# A helical minibinder against a bacterial DUF47 domain-containing protein

The binder covers a helical face of the target, a bacterial DUF47 domain-containing protein. This surface runs from a patch rich in aspartate and glutamate to a less polar stretch near the C-terminus. All structures and binding effects described here are computed, and none has been measured.

Target sequence: MFSLFPQKSIIFDLFEKSAQNVHEGAKALKELFENYQDLSDKVKKIKDLEHLGDDITHQIIDHLAKTFITPLDREDIHRIAQRLDDILDQLDMAANRMLIFGIPQPTNEAKEFSKVLYKSTALLIEAISSLRNLKNHHNILNCCLEIHTQENEADRLMQQAIARLFEEENDAKQIIKWKDIYQILESATDRCEDVADVLNTIIVKHA

Starting binder sequence: SRRRRRRRRLFRRLARPVRREFRRVQRQVDEASRGDGGGADRRRRRRRRRRLRRRLQPLALLVLFIKEFVEQ

Predicted complex (target, then binder):
């Protein structure tokens, strides 16, 4: 029997804060691709969000060190925190590559990747906010299903982007740059699924 | 209450094989996620990981269905 009071475990607050911050990162990347101006400033904004996300992750870990009883398995708490942070790390890497590689314009596929990430990270906010009350388990599982649907789109985009890149691009340096960028974007979507995997595990454990 | 305890025992008995399979598939997903090598191996492991993940959702839903069935 769990506590019947709406327990304000700081862990859930920190999870929500991290998920919101990750979604802000995805939103910022989408804006960077859709309005490709002031690149240095937009890359810095995403770097600042990555630093904030890292700080939130450290707060979660510090709280675990100070707390004897936790509302979820410590392993699961750590995995959620780490996987959320990994999403933002990948978003930061993608943004930084645009600057370092001197990319003059994002491709249509990159813009579509950013839309996938925007949707997937929004779904993570909803799923994670539902963790406080596991009676919301159907909502969590539905969000995870939708995240998998977004991953199907990411897989399609990757195949399309690579095929177009090798068919249309003649400069090997540009092929290397874009292959790297697309792999980072796809990896970010994989990290979203990683969080969903932990959430599914929590639901099964606590049924 | 005695009724609640009986329902928990029934749930555990009915859900055990499904939870076992869920854990087995989850371990395979975790193993596929640890391989982050480049090139063709990366894409092959990603496809395998995605196939395995598709099995997790129905198993989780089945666990929840069994719980709802027992509680009726």
């Amino acid at each position: 029997m769990f506590s019947l009071f709406p327990q304000k475990s700081i862990i859930f607050d920190l999870f929500e804060k991290s998920a919101q911050n990750v979604h802000e990162g995805a939103k910022a990347l989408k804006e960077l691709f859709e309005n490709y101006q002031d690149l240095s400033d937009k890359v810095k904004k995403i770097k600042d969000l990555e630093h904030l996300g890292d700080d939130i992750t450290h707060q979660i870990i510090d709280h675990l060190a100070k707390t004897f009883i936790t509302p979820l398995d410590r392993e699961d708490i750590h995995r959620i925190a780490q996987r959320l942070d990994d999403i933002l790390d990948q978003l930061d890497m993608a943004a930084n590559r645009m600057l370092i590689f001197g990319i003059p314009q994002p491709t249509n596929e990159a813009k579509e990747f950013s839309k996938v990430l925007y949707k997937s990270t929004a779904l993570l906010i909803e799923a994670i906010s539902s963790l406080r009350n596991l009676k919301n388990h159907h909502n969590i599982l539905n969000c995870c299903l939708e995240i998998h649907t977004q991953e199907n789109e990411a897989d399609r985009l990757m195949q399309q982007a690579i095929a177009r890149l090798f068919e249309e691009e003649n400069d090997a340096k540009q092929i290397i740059k874009w292959k790297d960028i697309y792999q980072i974007l796809e990896s970010a979507t994989d990290r979203c699924e990683d969080v969903a995997d932990v959430l599914n595990t929590i639901i099964v454990k606590h049924a | 209450s005695r009724r609640r305890r009986r329902r928990r025992r029934l749930f555990r008995r009915l859900a055990r094989p499904v939870r076992r399979e869920f854990r087995r598939v989850q371990r395979q997903v975790d193993e596929a996620s640890r391989g982050d090598g480049g090139g063709a191996d990366r894409r092959r492991r990603r496809r395998r990981r995605r196939r395995l993940r598709r099995r997790l959702q129905p198993l989780a839903l089945l666990v929840l269905f069994i719980k709802e069935f027992v509680e009726q």

The binder has 72 residues and two helices. Every mutation is in the binder, and every residue numbered above 72 belongs to the target. Each variant is made from the best design so far, called the template, and compared with it.

## The acidic patch and the C-terminal edge

The first variant is Arg19Ala + Arg53Leu. Arg19, on helix 1, hydrogen-bonds to the backbone of target Val204 and Lys205, while Arg53, on helix 2, forms salt bridges with Glu193, Asp194 and Asp197. In silico, affinity falls far below that of the template. No reliable binding mode emerges. Neither replacement can make these polar bonds, and leucine probably suits a cluster of carboxylates poorly.

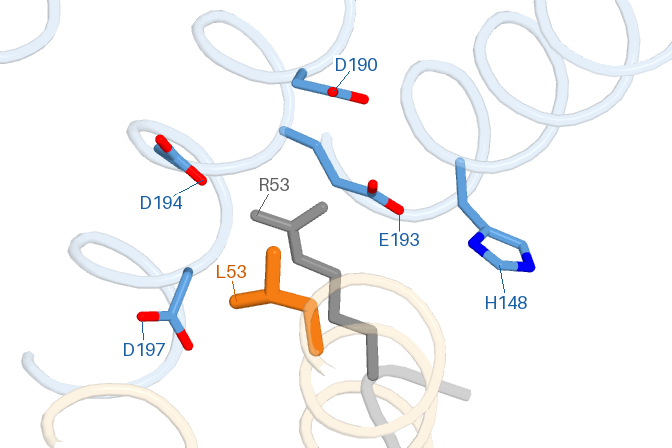
Arg53Leu near target Glu193, Asp194 and Asp197, with the old side chain gray, the new one orange and target residues blue. Each close-up shows one of several predicted models, with close polar atoms joined by dashes; the description keeps to bonds found in a majority of the models.

Arg50Ala + Arg53Gln alters the same Arg53 along with Arg50, which pairs with target Glu151 and hydrogen-bonds to Asn152. Against the template, the variant is predicted to bind more weakly. Ala50 makes no lasting contact, while Gln53 lies against Glu193 and Asp197 and hydrogen-bonds to the latter. Binder Arg49 gains a salt bridge to Asp194, but this apparently cannot make up for the lost charges.

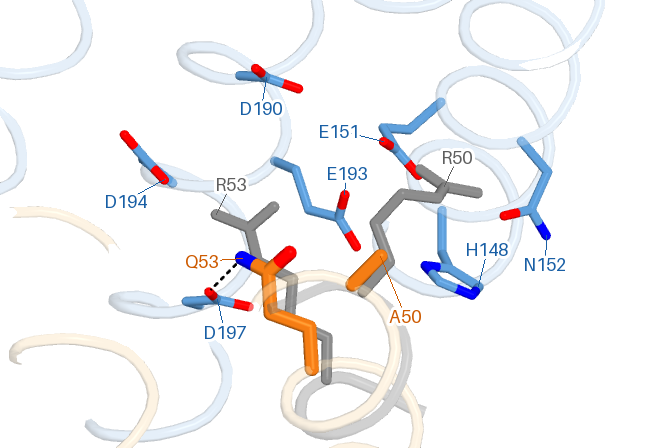
Arg53Gln and Arg50Ala with target Glu151, Asn152, Glu193, Asp194 and Asp197.

In Arg4Ser + Phe11Ile + Arg19Tyr + Glu68Asn, Arg4 starts with no steady partner, Phe11 rests on target Ala207, Arg19 holds the C-terminal backbone and Glu68 hydrogen-bonds to His138. With these mutations, the binder is expected to bind far less tightly. Tyr19 leans on Val204 without the backbone bonds, the other new residues make no steady contact, and binder Gln57 picks up Leu145. Releasing several peripheral contacts together may loosen this end of the interface.

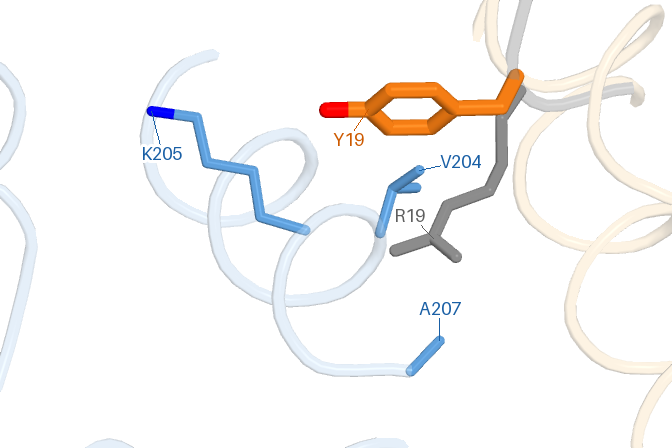
Arg19Tyr beside target Val204, Lys205 and Ala207.

Arg42Leu + Arg53Glu removes the salt bridge from Arg42 to target Glu186 and reverses the charge facing Glu193, Asp194 and Asp197. The prediction is a much worse binder. The complex cannot be modelled with confidence, but repulsion between Glu53 and the surrounding acids is a likely contributor.

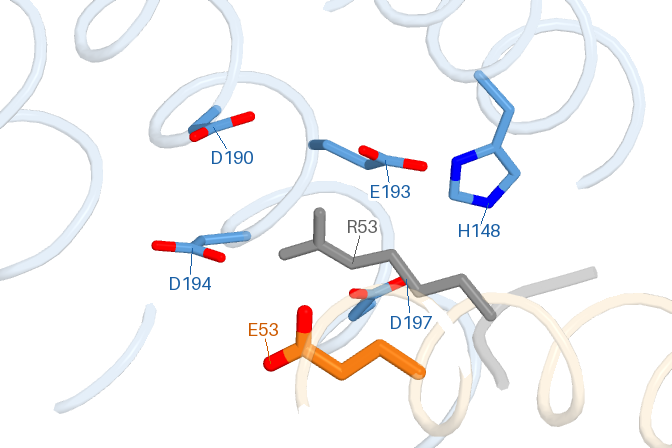
Arg53Glu among target Asp190, Glu193, Asp194 and Asp197.

Arg42Leu + Arg46Asn changes Arg42 together with Arg46, which bridges target Glu151, Asp155, Glu186 and Asp190. Against the target, this variant shows a large computed loss in affinity. Leu42 only grazes Gln183, and Asn46 only grazes Asp190. Binder Arg50 takes up Glu186 and releases Asn152, while Arg53 comes close to the like-charged Arg191. Shorter, neutral side chains seem unable to serve these acids.

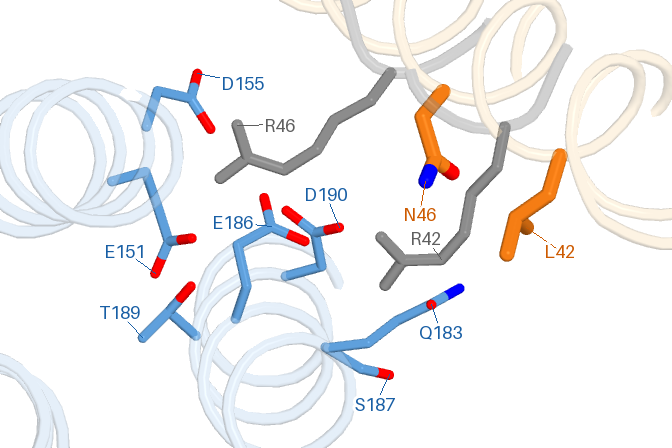
Arg46Asn and Arg42Leu with target Glu151, Asp155, Gln183, Glu186 and Asp190.

Arg19Phe + Phe22Leu + Arg46Lys + Gln57Thr spans both helices. Besides Arg19 and Arg46, it replaces Phe22, which covers target Asn200, Thr201 and Val204, and Gln57, which lies against Leu141 and hydrogen-bonds to its backbone. The predicted result is a large loss of binding. No dependable pose is found, so it remains unclear whether lysine alone could stand in for Arg46.

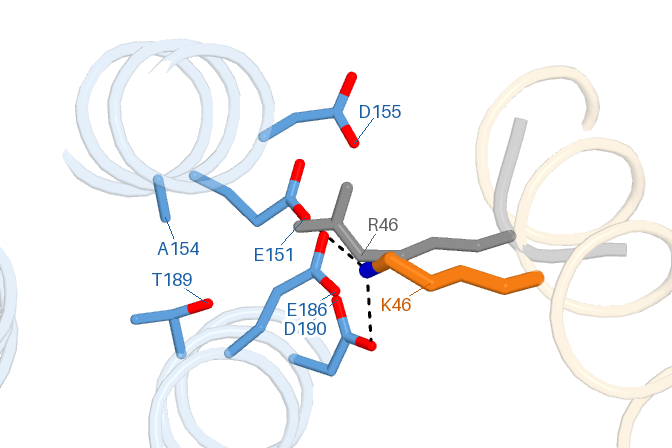
Arg46Lys with target Glu151, Asp155, Glu186 and Asp190.

## The Leu141 surface and its surroundings

Gln57Leu + Val63Tyr replaces the glutamine bonded to target Leu141 and a valine that brushes Val204 and Ala207. In silico, affinity declines steeply relative to the template. The binder's placement becomes uncertain. A tyrosine ring may be too bulky at position 63, although this variant alone cannot separate the mutations.

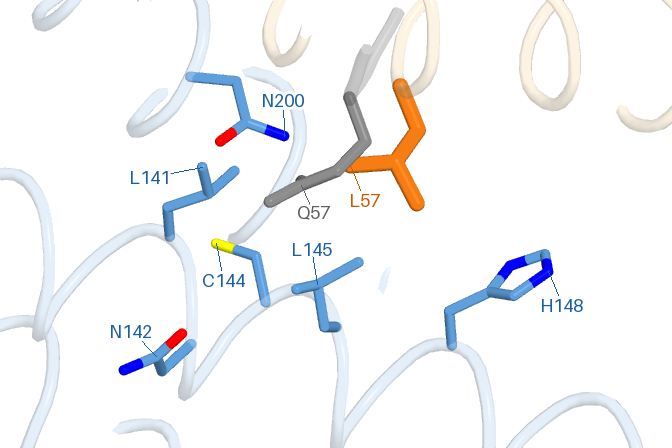
Gln57Leu near target Leu141, Cys144, Leu145 and His148.

Gln57Leu + Leu61Phe combines the same change at position 57 with one at Leu61, which also touches target Leu141. Compared with the template, this variant is predicted to bind more tightly, and it becomes the new template. Leu57 nestles against Leu141, Cys144, Leu145 and His148, Phe61 keeps the Leu141 contact, and binder Arg54 gains a salt bridge to Glu151. Broader nonpolar burial plausibly outweighs the lost hydrogen bond. Since leucine is accepted here, suspicion for the preceding result falls on Tyr63.

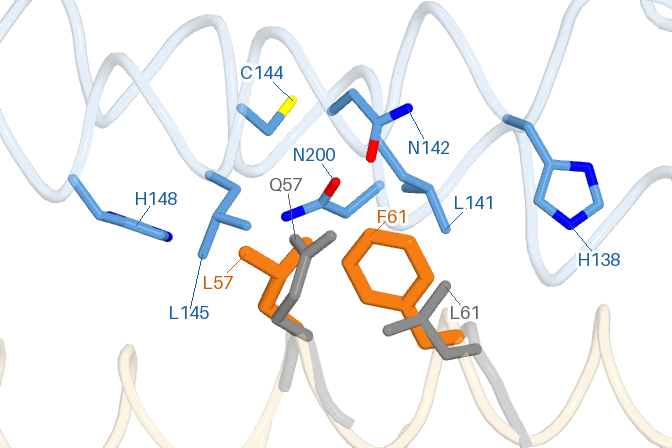
Gln57Leu and Leu61Phe with target Leu141, Cys144, Leu145 and His148.

Next comes Arg19Tyr + Arg42Met + Arg50His + Ala60Tyr. In this template, Arg19 bonds to the backbone of target Val204 and Ala207, Arg42 touches Gln183, Arg50 engages Glu151, Asn152 and Asp155, and Ala60 sits against Leu141. With these mutations, binding is expected to be far weaker. No credible complex is obtained. Lost positive charge and crowding at position 60 are both possible causes.

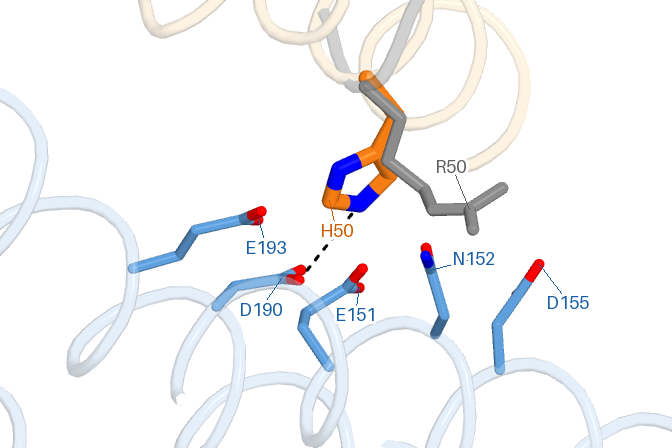
Arg50His with target Glu151, Asn152 and Asp155.

## The rim and the charged centre

Asp30Trp + Glu68Gln alters Asp30, salt-bridged to target Arg79, and Glu68, which touches and hydrogen-bonds to His138. The prediction is essentially no change in binding, and the template stays. Trp30 finds no steady partner, and Gln68 only skims His138. These rim contacts appear to contribute little, perhaps because water competes for them.

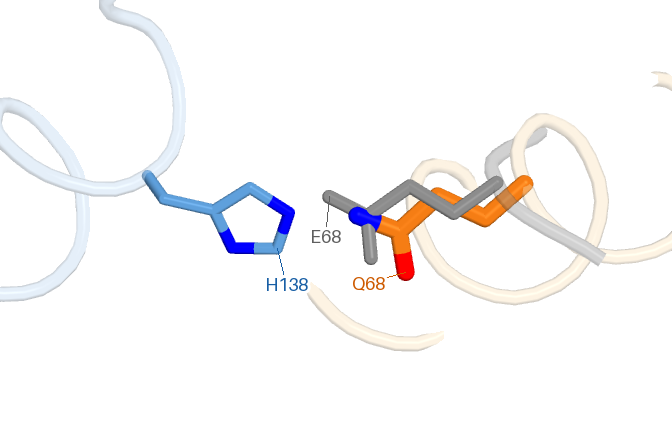
Glu68Gln beside target His138.

Arg42Tyr + Arg46Leu replaces the arginine touching target Gln183 and the one bridging Glu151, Asp155, Glu186 and Asp190. The variant shows a computed loss in affinity. Tyr42 has no lasting contact, and Leu46 scarcely reaches Glu186 and Asp190. Binder Arg50 pairs with both of those acids but gives up Asn152, and the Asp30–Arg79 and Arg54–Glu151 bridges disappear. A neighbouring arginine seems to compensate only in part.

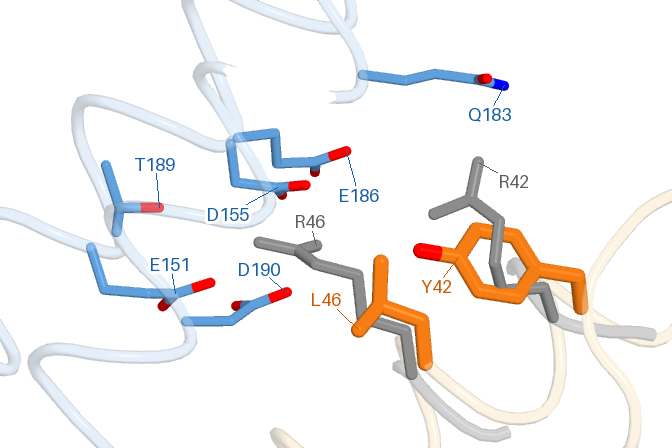
Arg46Leu and Arg42Tyr with target Glu151, Asp155, Gln183, Glu186 and Asp190.

In Arg2Ala + Asp30Glu + Ser33Arg + Arg49Lys, Arg2 and Ser33 start without steady contacts, Asp30 pairs with target Arg79, and Arg49 pairs with Asp190 close to Arg191. The predicted result is a gain in binding, and all four mutations pass into the template. Arg33 forms a salt bridge with Asp194 and lies against Arg83 despite their like charges. Lys49 keeps the Asp190 bridge, Glu30 grazes Arg83, and Ala2 makes no steady contact. Binder Arg53 also adds Asp190, and Gln26 settles against Thr201. Wider pairing with the acidic patch is a plausible explanation, though no mutation is isolated.

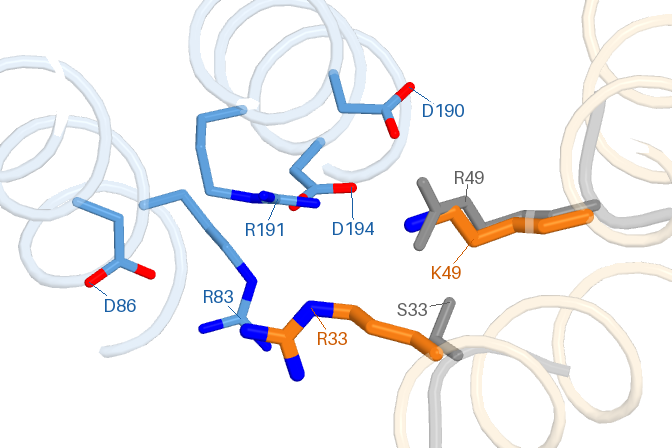
Arg49Lys and Ser33Arg with target Arg83, Asp86, Asp190, Arg191 and Asp194.

## Around Asn200, Thr201 and His148

Arg47Tyr + Ala60Leu changes an arginine with no steady target contact and the alanine against target Leu141. In silico, affinity drops far below that of the template. Tyr47 remains unengaged, while Leu60 reaches Leu141, Asn200 and Ile203. Binder Lys49 gains Asp194, but Gln26 loses Thr201 and Arg54 loses Glu151. The larger residue may wedge the binder away from its other partners, which would also fit the earlier variant containing Tyr60.

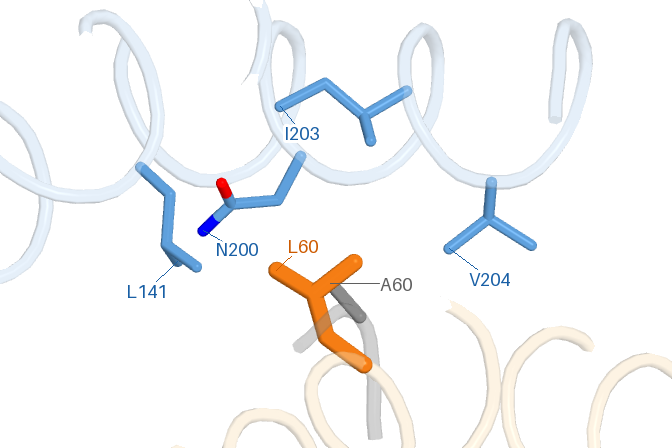
Ala60Leu with target Leu141, Asn200, Ile203 and Val204.

Phe11Ile + Phe22Tyr + Gln26Arg + Arg54Lys follows. Phe11 touches target Ala207, Phe22 covers Asn200, Thr201 and Val204, and Gln26 hydrogen-bonds to Thr201. Arg54 bonds to His148 and Asn152 and bridges Glu151 and Glu193. Relative to the template, the variant is predicted to bind more weakly. Tyr22 adds hydrogen bonds to Thr201, but Ile11 loses contact and Arg26 touches Thr201 near the like-charged Lys205. Lys54 keeps only a contact with His148, which binder Leu57 now loses. Repulsion and the lost polar bonds probably outweigh what the tyrosine adds.

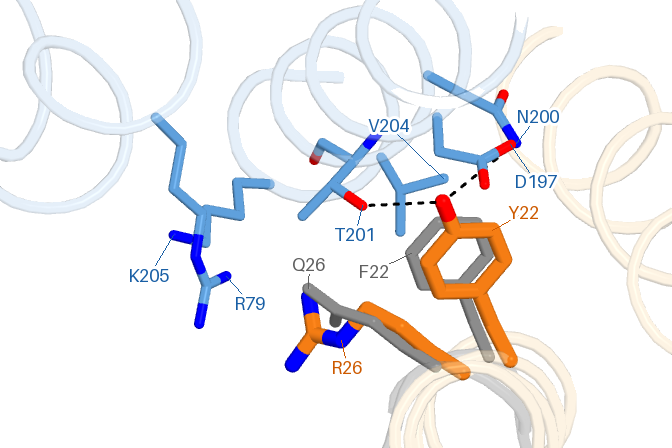
Phe22Tyr and Gln26Arg with target Asn200, Thr201, Val204 and Lys205.

Gln26Glu + Leu56His changes the glutamine bonded to target Thr201 and a leucine that brushes Asp197. With these mutations, the binder is expected to bind more tightly, and both are carried forward. Glu26 preserves the Thr201 hydrogen bond, and His56 lightly contacts Asp197, Asn200 and Thr201. Binder Arg33 moves against Asp194, while Arg54 loses Glu151. These small shifts do not clearly explain the gain, although an acid may suit the neighbourhood of Arg79 and Lys205.

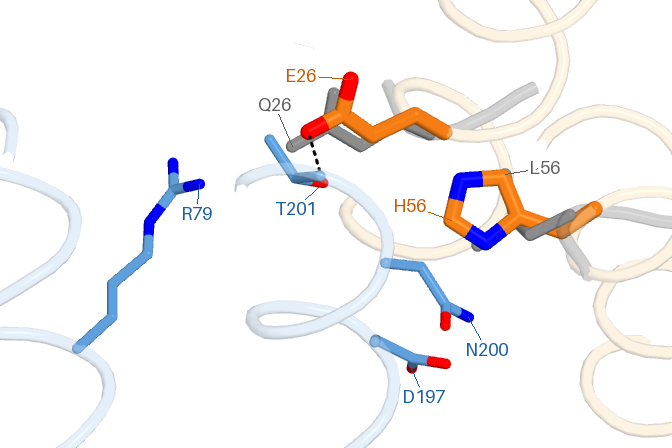
Gln26Glu and Leu56His with target Arg79, Asp197, Asn200 and Thr201.

Arg20Ala + Arg54Pro replaces Arg20, which has no steady partner, and Arg54, which now only grazes target Asn152. The prediction is a far worse binder. No trustworthy pose results. Since little direct contact is at stake, the likelier cause is structural: proline lacks a backbone NH and could distort helix 2 between Arg53 and Leu57.

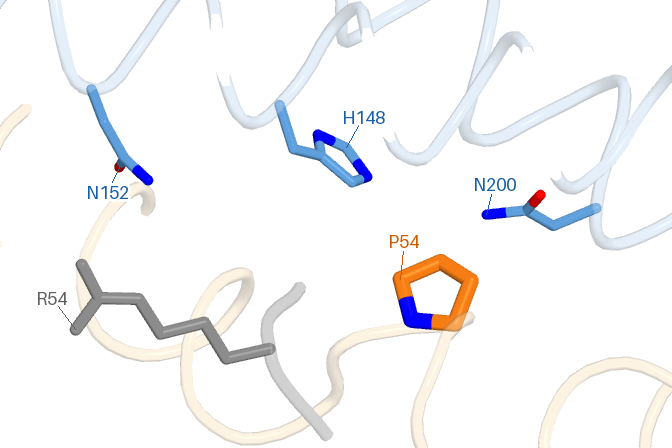
Arg54Pro, overlaid on the template's pose, near target His148, Asn152 and Asn200.

## The complete interface

The best design carries Arg2Ala + Gln26Glu + Asp30Glu + Ser33Arg + Arg49Lys + Leu56His + Gln57Leu + Leu61Phe. It is predicted to bind far better than the starting design, and its interface is modelled with confidence.

Final binder sequence: SARRRRRRRLFRRLARPVRREFRRVERQVEEARRGDGGGADRRRRRRRKRRLRRRHLPLAFLVLFIKEFVEQ

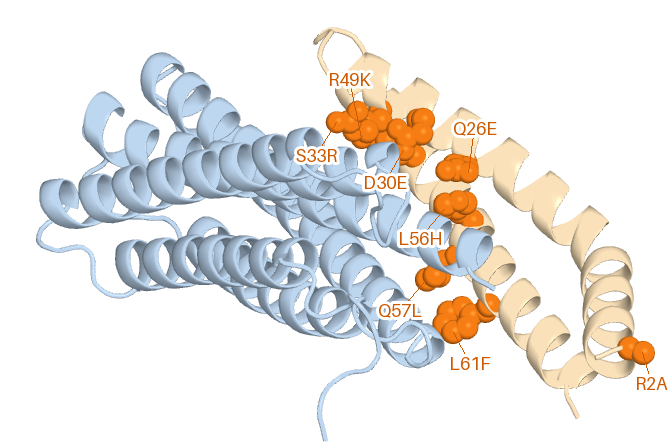
The final complex, with the target pale blue, the binder pale orange and side chains that differ from the start shown as orange spheres.

The predictions favor long, positively charged side chains over the target's acidic patch. In the final model, binder Arg46 and Arg50 serve Glu151, Asp155, Glu186 and Asp190 between them, and Arg53 bridges Asp190, Glu193, Asp194 and Asp197. Arg33, Arg43 and Lys49 extend this network.

Around target Leu141, they favor nonpolar residues of fitting size: Leu57, Phe61 and Leu64, with a small Ala60 and Val63. Toward the target's C-terminus, the preferred design keeps Phe11, Arg19 and Phe22 and places glutamate at position 26 against Thr201. Rim positions 30 and 68 appear more tolerant.

The predictions argue against neutral or acidic replacements at positions 46, 50 and 53, bulk at 60 or 63, positive charge at 26, and proline within helix 2. Each of these preferences is inferred from variants with several mutations.